Researcher: A protein surface that mixes greasy side chains, charges and backbone groups poses a chemical problem: a binder must cover the first while leaving the others with water or a polar partner. Here the surface belongs to a Sce7726 family protein from the Cyanobacteriota/Melainabacteria group.

The target sequence is: MEGSFRVDLAVINSRLHGYEIKSFSDNLDRLPSQQLTYSKIFDRMTLVADERHVAKAVEIVPQWWGLISSRTTKGVTVLNEIWPSRQNLDIDPYALSQLLWRDEALDALRQRGLDRGVRTKPRKVIWQALAACFTLEEIRTVIRQKLAGRKNWRRQAYS

The starting minibinder, 65 residues long, is: MNQMTILEYVREQYKGEPATFIVFYPDGTAYAYFYDDKGNLLAKERVERFLDLKIMGKTVKLAEQ

Modeller: All the structures and binding outcomes here are computed, not measured. Each mutant is compared with the parent sequence, meaning the best design so far. Mutations are always in the binder, and I label the target's residues as such.

Researcher: Does Y9L/K44I/F50L damage binding?

Modeller: It does; predicted binding suffers. F50 rests against target I12, L147 and W153, whereas the smaller leucine finds no lasting contact. L9 still meets target I68 and L79, and K44 has little to lose. The missing ring is a plausible cause, though not an isolated one.

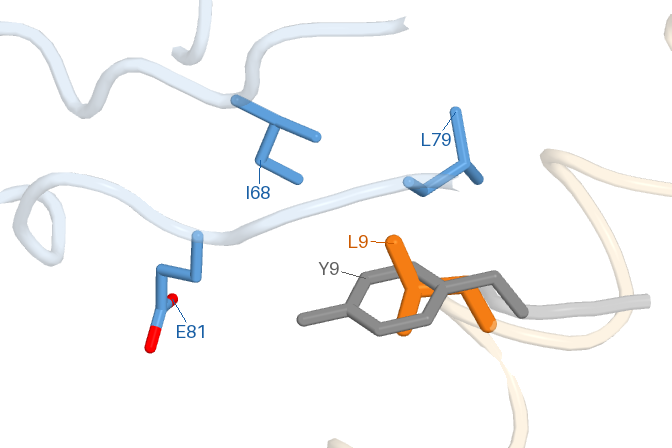
Y9L beside target I68, L79 and E81, with the old side chain gray, the new one orange and target residues blue. Each close-up shows one of several predicted models, with close polar atoms joined by dashes; the text follows the consensus of the predictions, so the two can differ.

Researcher: Is N2R/Y9L/E45I an improvement or a regression?

Modeller: A large predicted regression. In the parent sequence, Y9 covers target I68 and L79, and E45 lies along target W153, R154 and A157. The mutant cannot be placed reliably, so no new contacts explain the loss.

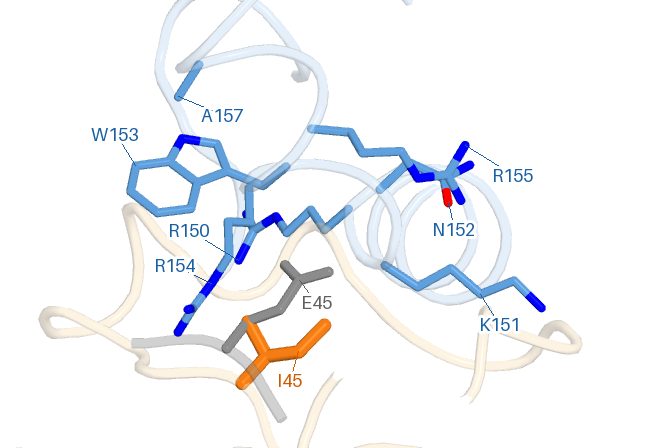
E45I with target W153, R154 and A157.

Researcher: Does F50Y/L51V/L53K make a weaker binder?

Modeller: Not weaker, just about equivalent in the prediction. On the fourth strand, Y50 only grazes the target and V51 loses target L99. K53 leaves target I41 and Q98 for target W101, near the like charge of target R123. The contacts don't explain why this costs so little.

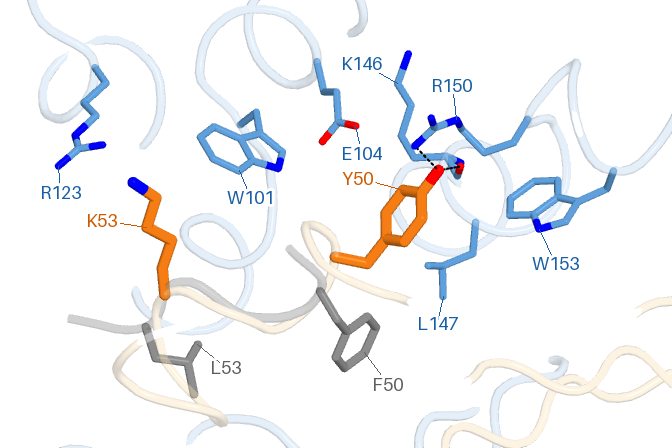
F50Y/L53K with target W101, R123, L147 and W153.

Researcher: With A43K/L51H/V60M, would the complex be more or less stable?

Modeller: About equally stable, as modelled. H51 gives up target L99, M60 reaches target I21, and position 43 stays peripheral. One hydrophobic contact may offset the other.

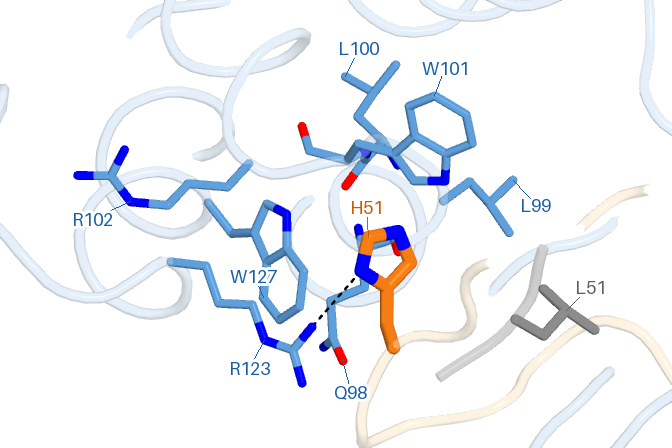
L51H near target L99, W101 and R123, with the old binder laid onto the new pose.

Researcher: How does A19L/R49K/D52E bind compared with the parent sequence?

Modeller: It is expected to bind much as the parent does. L19 settles against target V11, while K49 loses a backbone hydrogen bond to target W101 and E52 loses the salt bridge to target R123. New hydrogen bonds elsewhere, including Y9 to target E81, may compensate.

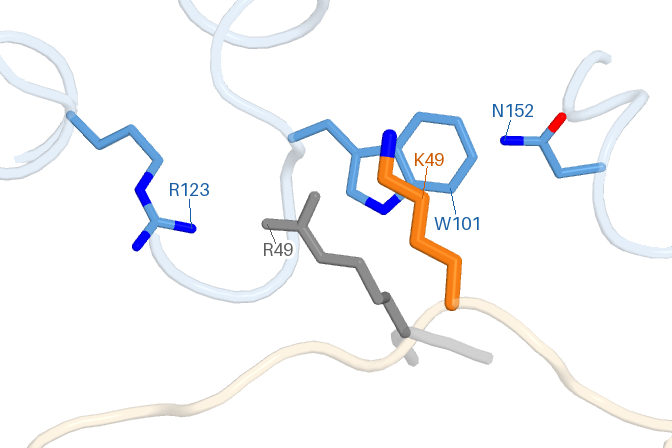
R49K with target W101, R123 and N152.

Researcher: Assess whether Y9R/A19I/F34Y harms binding.

Modeller: It does; predicted binding falls steeply. On the helix, R9 keeps target L79 but loses target I68, and a charged group probably covers that greasy pair less well than a ring. I19 meets target N13, Y34 moves from target R154 to K151, and I22 and A32 lose target W153, so the blame may be shared.

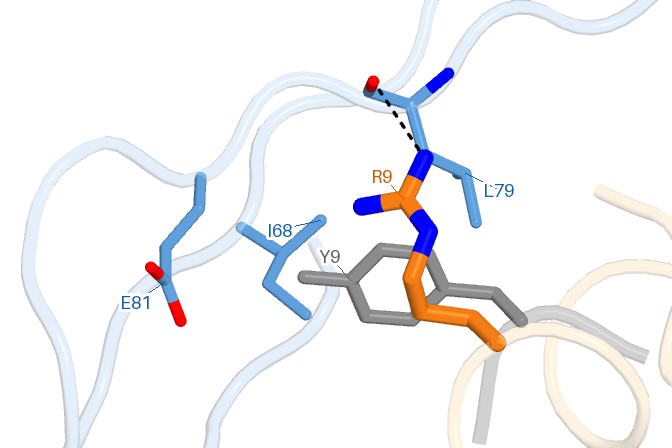
Y9R with target I68, L79 and E81.

Researcher: Is Y9G/E17I/L51N a step forward or back?

Modeller: A long step back in the prediction, with no trustworthy placement. Glycine removes the ring covering target I68 and L79 and tends to loosen helices. I17 cannot make glutamate's hydrogen bond to target N13, and N51 is a polar replacement for the leucine on target L99. Any of these could contribute.

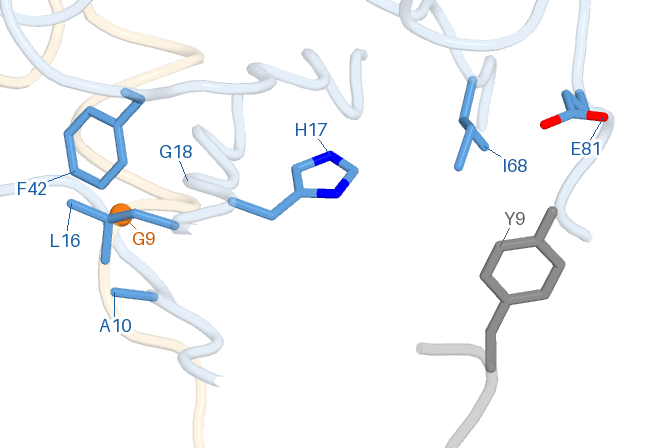
Y9G near target I68 and E81, with the mutant laid onto the earlier design's pose.

Researcher: Can you tell me if I6F/Y14W/E17H weakens the binder?

Modeller: Yes, it is predicted to be much weaker. F6 trades target L79 for target L9 and Y19, W14 hydrogen-bonds to target Y19 instead of target H17, and binder H17 loses the bond to target N13. Contacts remain plentiful, but the larger rings may push the helix out of its seat.

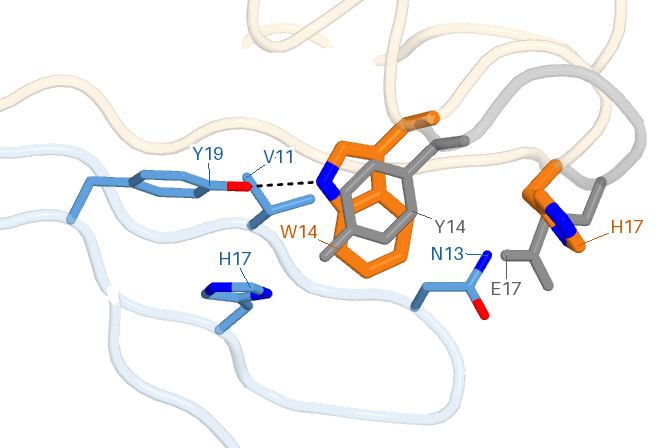
Y14W/E17H with target V11, N13, H17 and Y19.

Researcher: Would L7I/Y14R/L62F make the complex more or less stable?

Modeller: Its computed stability is about the same. I7 slips back from target L9, and F62 picks up target R6. R14 keeps target V11 and hydrogen-bonds to target H17 and Y19, so its long stem and polar tip may stand in for tyrosine.

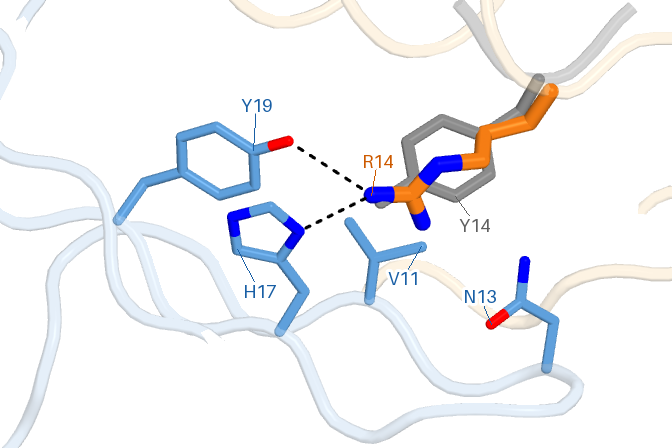
Y14R with target V11, N13, H17 and Y19.

Researcher: Describe how E17L/F21P/E45R binds.

Modeller: More weakly than the parent sequence, by prediction. L17 loses target N13, and R45 leaves the patch around target W153. P21 gives up the ring lying on target L9 and V11, and proline may also distort the first strand, which pairs with the target's backbone.

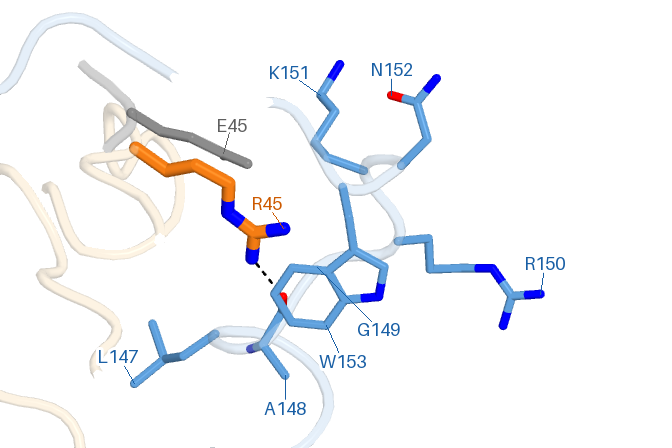
E45R with target R150, K151, N152 and W153.

Researcher: Does L53Q/I55W/K61M hurt binding?

Modeller: It doesn't; modelled binding holds steady. Q53 lets go of target I41 and Q98, but W55 takes over target I41, perhaps preserving the hydrophobic cover there. Position 61 makes no lasting contact either way.

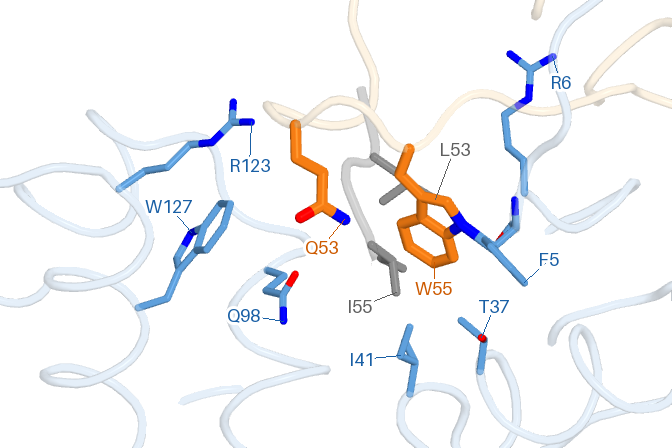
L53Q/I55W near target I41, Q98 and R123, with the old binder laid onto the new pose.

Researcher: For binding, is I22P/F24E/A43T an improvement or a regression?

Modeller: A severe predicted regression. The backbone hydrogen bonds to target A10 and D8 survive, but P22 loses target W153. E24 replaces a ring lying along target R6, V7 and D8 with a negative charge beside that aspartate, while position 43 loses only a glancing contact. Strand pairing apparently needs suitable side chains too.

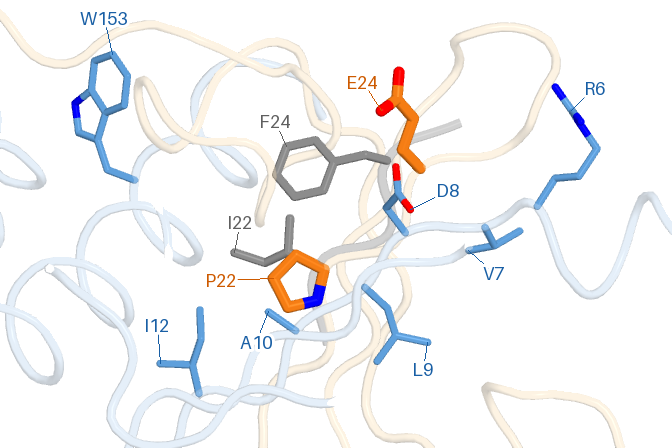
I22P/F24E with target R6, D8, A10, I12 and W153.

Researcher: Is A43L/E48D/I55V a weaker binder?

Modeller: No, it is computed to be comparable. L43 gains target K151, V55 sits closer to target T37 and I41, and D48 stays off the interface. I22 and A32 lose target W153, which may cancel those gains.

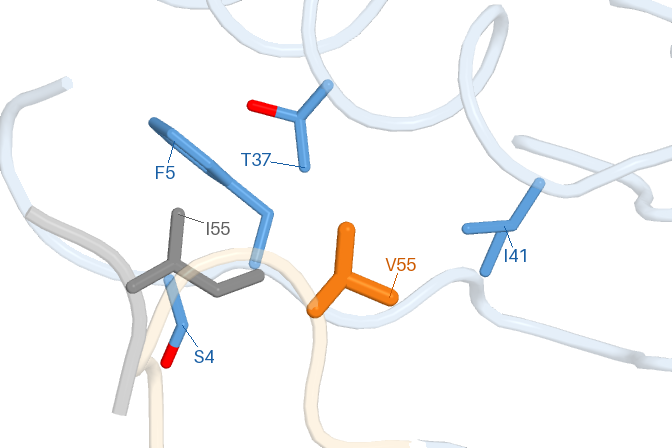
I55V near target T37 and I41, with the old binder laid onto the new pose.

Researcher: If A19T/F34V/V60L went in, would the complex be more or less stable?

Modeller: More stable in the prediction, so this becomes the parent sequence. T19 rests against target N13, a reasonable neighbour for a small polar side chain. V34 loses target R154, and L60 has no steady partner. The binder shifts, bringing its M1 against target I21, S23 and V48. These contacts don't single out a responsible mutation.

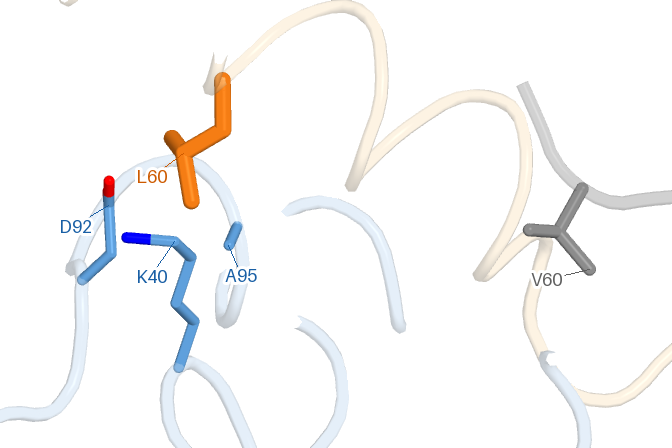
V60L near target K40, D92 and A95, with the old binder laid onto the new pose.

Researcher: How does Y14F/E45Q/F50W bind compared with this new parent?

Modeller: About as tightly, as modelled. Lacking the hydroxyl, F14 loses its hydrogen bond to target H17 but lies against target V11, H17 and Y19. Q45 touches target W153 instead of bonding to its backbone, and W50 loses target A10, I12 and W153. Neither the hydroxyl nor the F50 contacts seem indispensable.

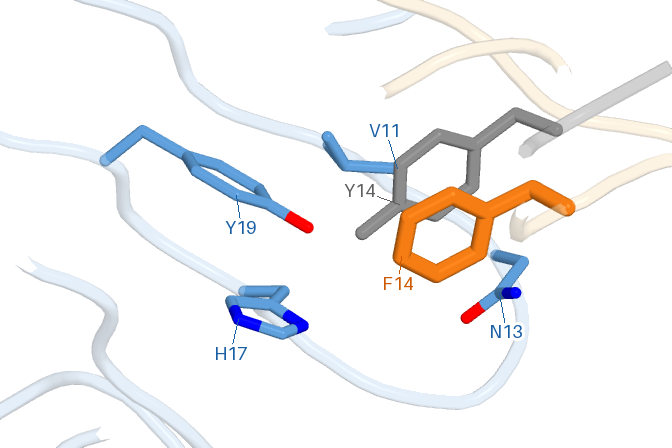
Y14F with target V11, N13, H17 and Y19.

Researcher: Assess whether Y9S/I22M/A32H damages binding.

Modeller: It does; predicted binding suffers badly. Small, polar S9 loses target I68 and only brushes target L79. M22 keeps its backbone bond to target A10 but loses target I12 and W153, and H32 hardly reaches that tryptophan. Thinning two hydrophobic patches together is the likely cost.

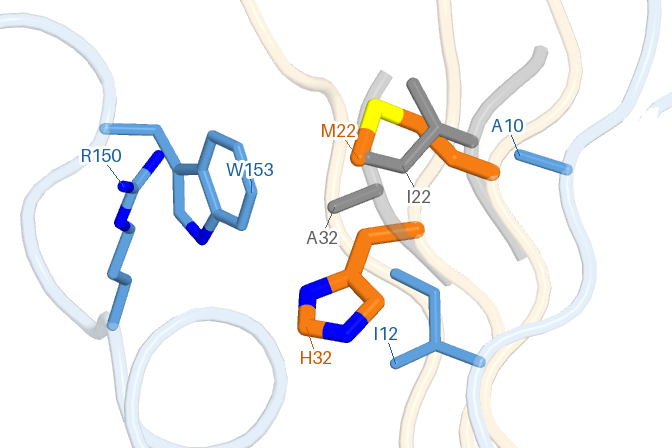
I22M/A32H with target A10, I12, R150 and W153.

Researcher: Is Q3I/T5A/L62F a gain or a loss?

Modeller: A large predicted gain, and it becomes the parent sequence. I3 and A5 only skim target I21 and L79, respectively. Where L62 has no steady contact, F62 nestles among target A10, I12, F42 and L99, a hydrophobic pocket suited to a ring. K54 and I55 also gain contacts. Yet F62 touches target R6 in L7I/Y14R/L62F with no net benefit, so its value probably depends on the surrounding sequence and pose.

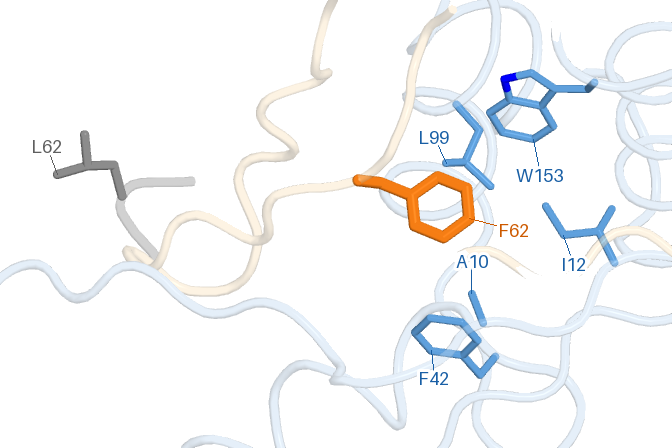
L62F near target A10, I12, F42 and L99, with the old binder laid onto the new pose.

Researcher: Does I6F/E45L/L60I make this a weaker binder?

Modeller: Yes, far weaker by prediction, and it sits differently on the target. In the parent sequence, I6 fits against target I21, V48 and L79, and L60 now against target F5, T37, Y38 and I41. Neither replacement keeps those contacts, and position 45 has none either way. Both mutants containing I6F fare badly, suggesting that shape matters as well as greasiness, though neither isolates it.

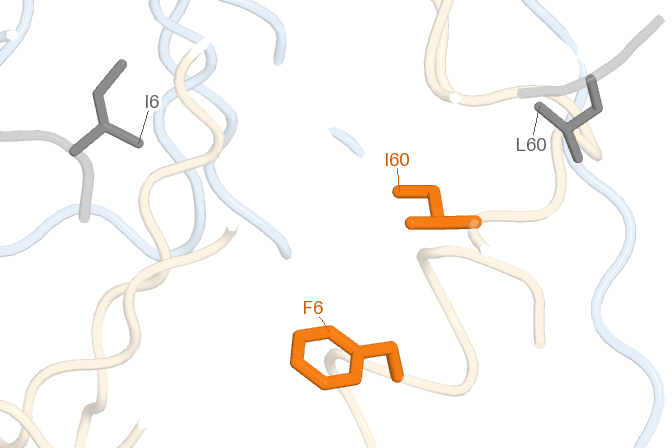
I6F/L60I, with the old binder laid onto the new pose and no target residue near enough to draw.

Researcher: Would V10L/L53E/K58R leave the complex more or less stable?

Modeller: Much less stable, as computed, again in a different pose. V10 loses its hold on target L9 and Y19, L53 on target I41, Q98 and L99, and K58 on target F5. Extra bulk at position 10 or a charge at 53 may be responsible, although lysine and glutamine at 53 are tolerated in mutants of the starting design.

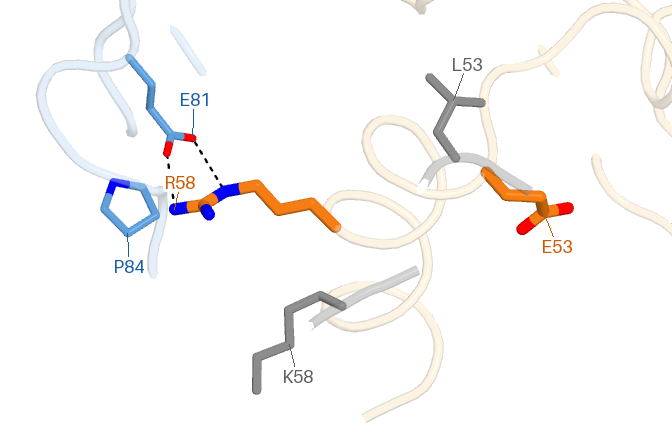
L53E/K58R with target E81 and P84, with the old binder laid onto the new pose.

Researcher: Which design is best overall?

Modeller: The one carrying Q3I/T5A/A19T/F34V/V60L/L62F. It is predicted to bind far better than the start, with a confidently modelled interface.

Its sequence is: MNIMAILEYVREQYKGEPTTFIVFYPDGTAYAYVYDDKGNLLAKERVERFLDLKIMGKTLKFAEQ

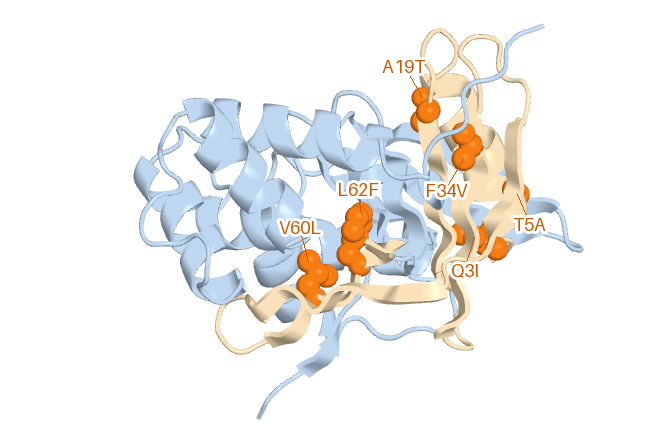
The whole final complex, with the target pale blue, the binder pale orange and side chains that differ from the start as orange spheres.

Researcher: What does this target want from a binder?

Modeller: The predictions favor backbone pairing supported by well-fitted hydrophobic side chains. Binder T20, I22 and F24 pair with target I12, A10 and D8, while binder T59 and K61 pair with the target's G3 to F5 stretch. Around them, the preferred design has rings at 21 and 24, isoleucine at 22, leucines at 53 and 60, and phenylalanine at 62 in the pocket by target F42.

On the helix, they favor branched aliphatic residues at 6 and 10 and tyrosine at 9, over target I68 and L79. Position 14 accepts tyrosine, phenylalanine or arginine, and positions 49 to 52 often tolerate change.

They disfavor prolines in the first strand, an acid beside target D8, extra bulk at 6 or 10, and replacing Y9. Since the mutations come in groups, each of these preferences remains an inference.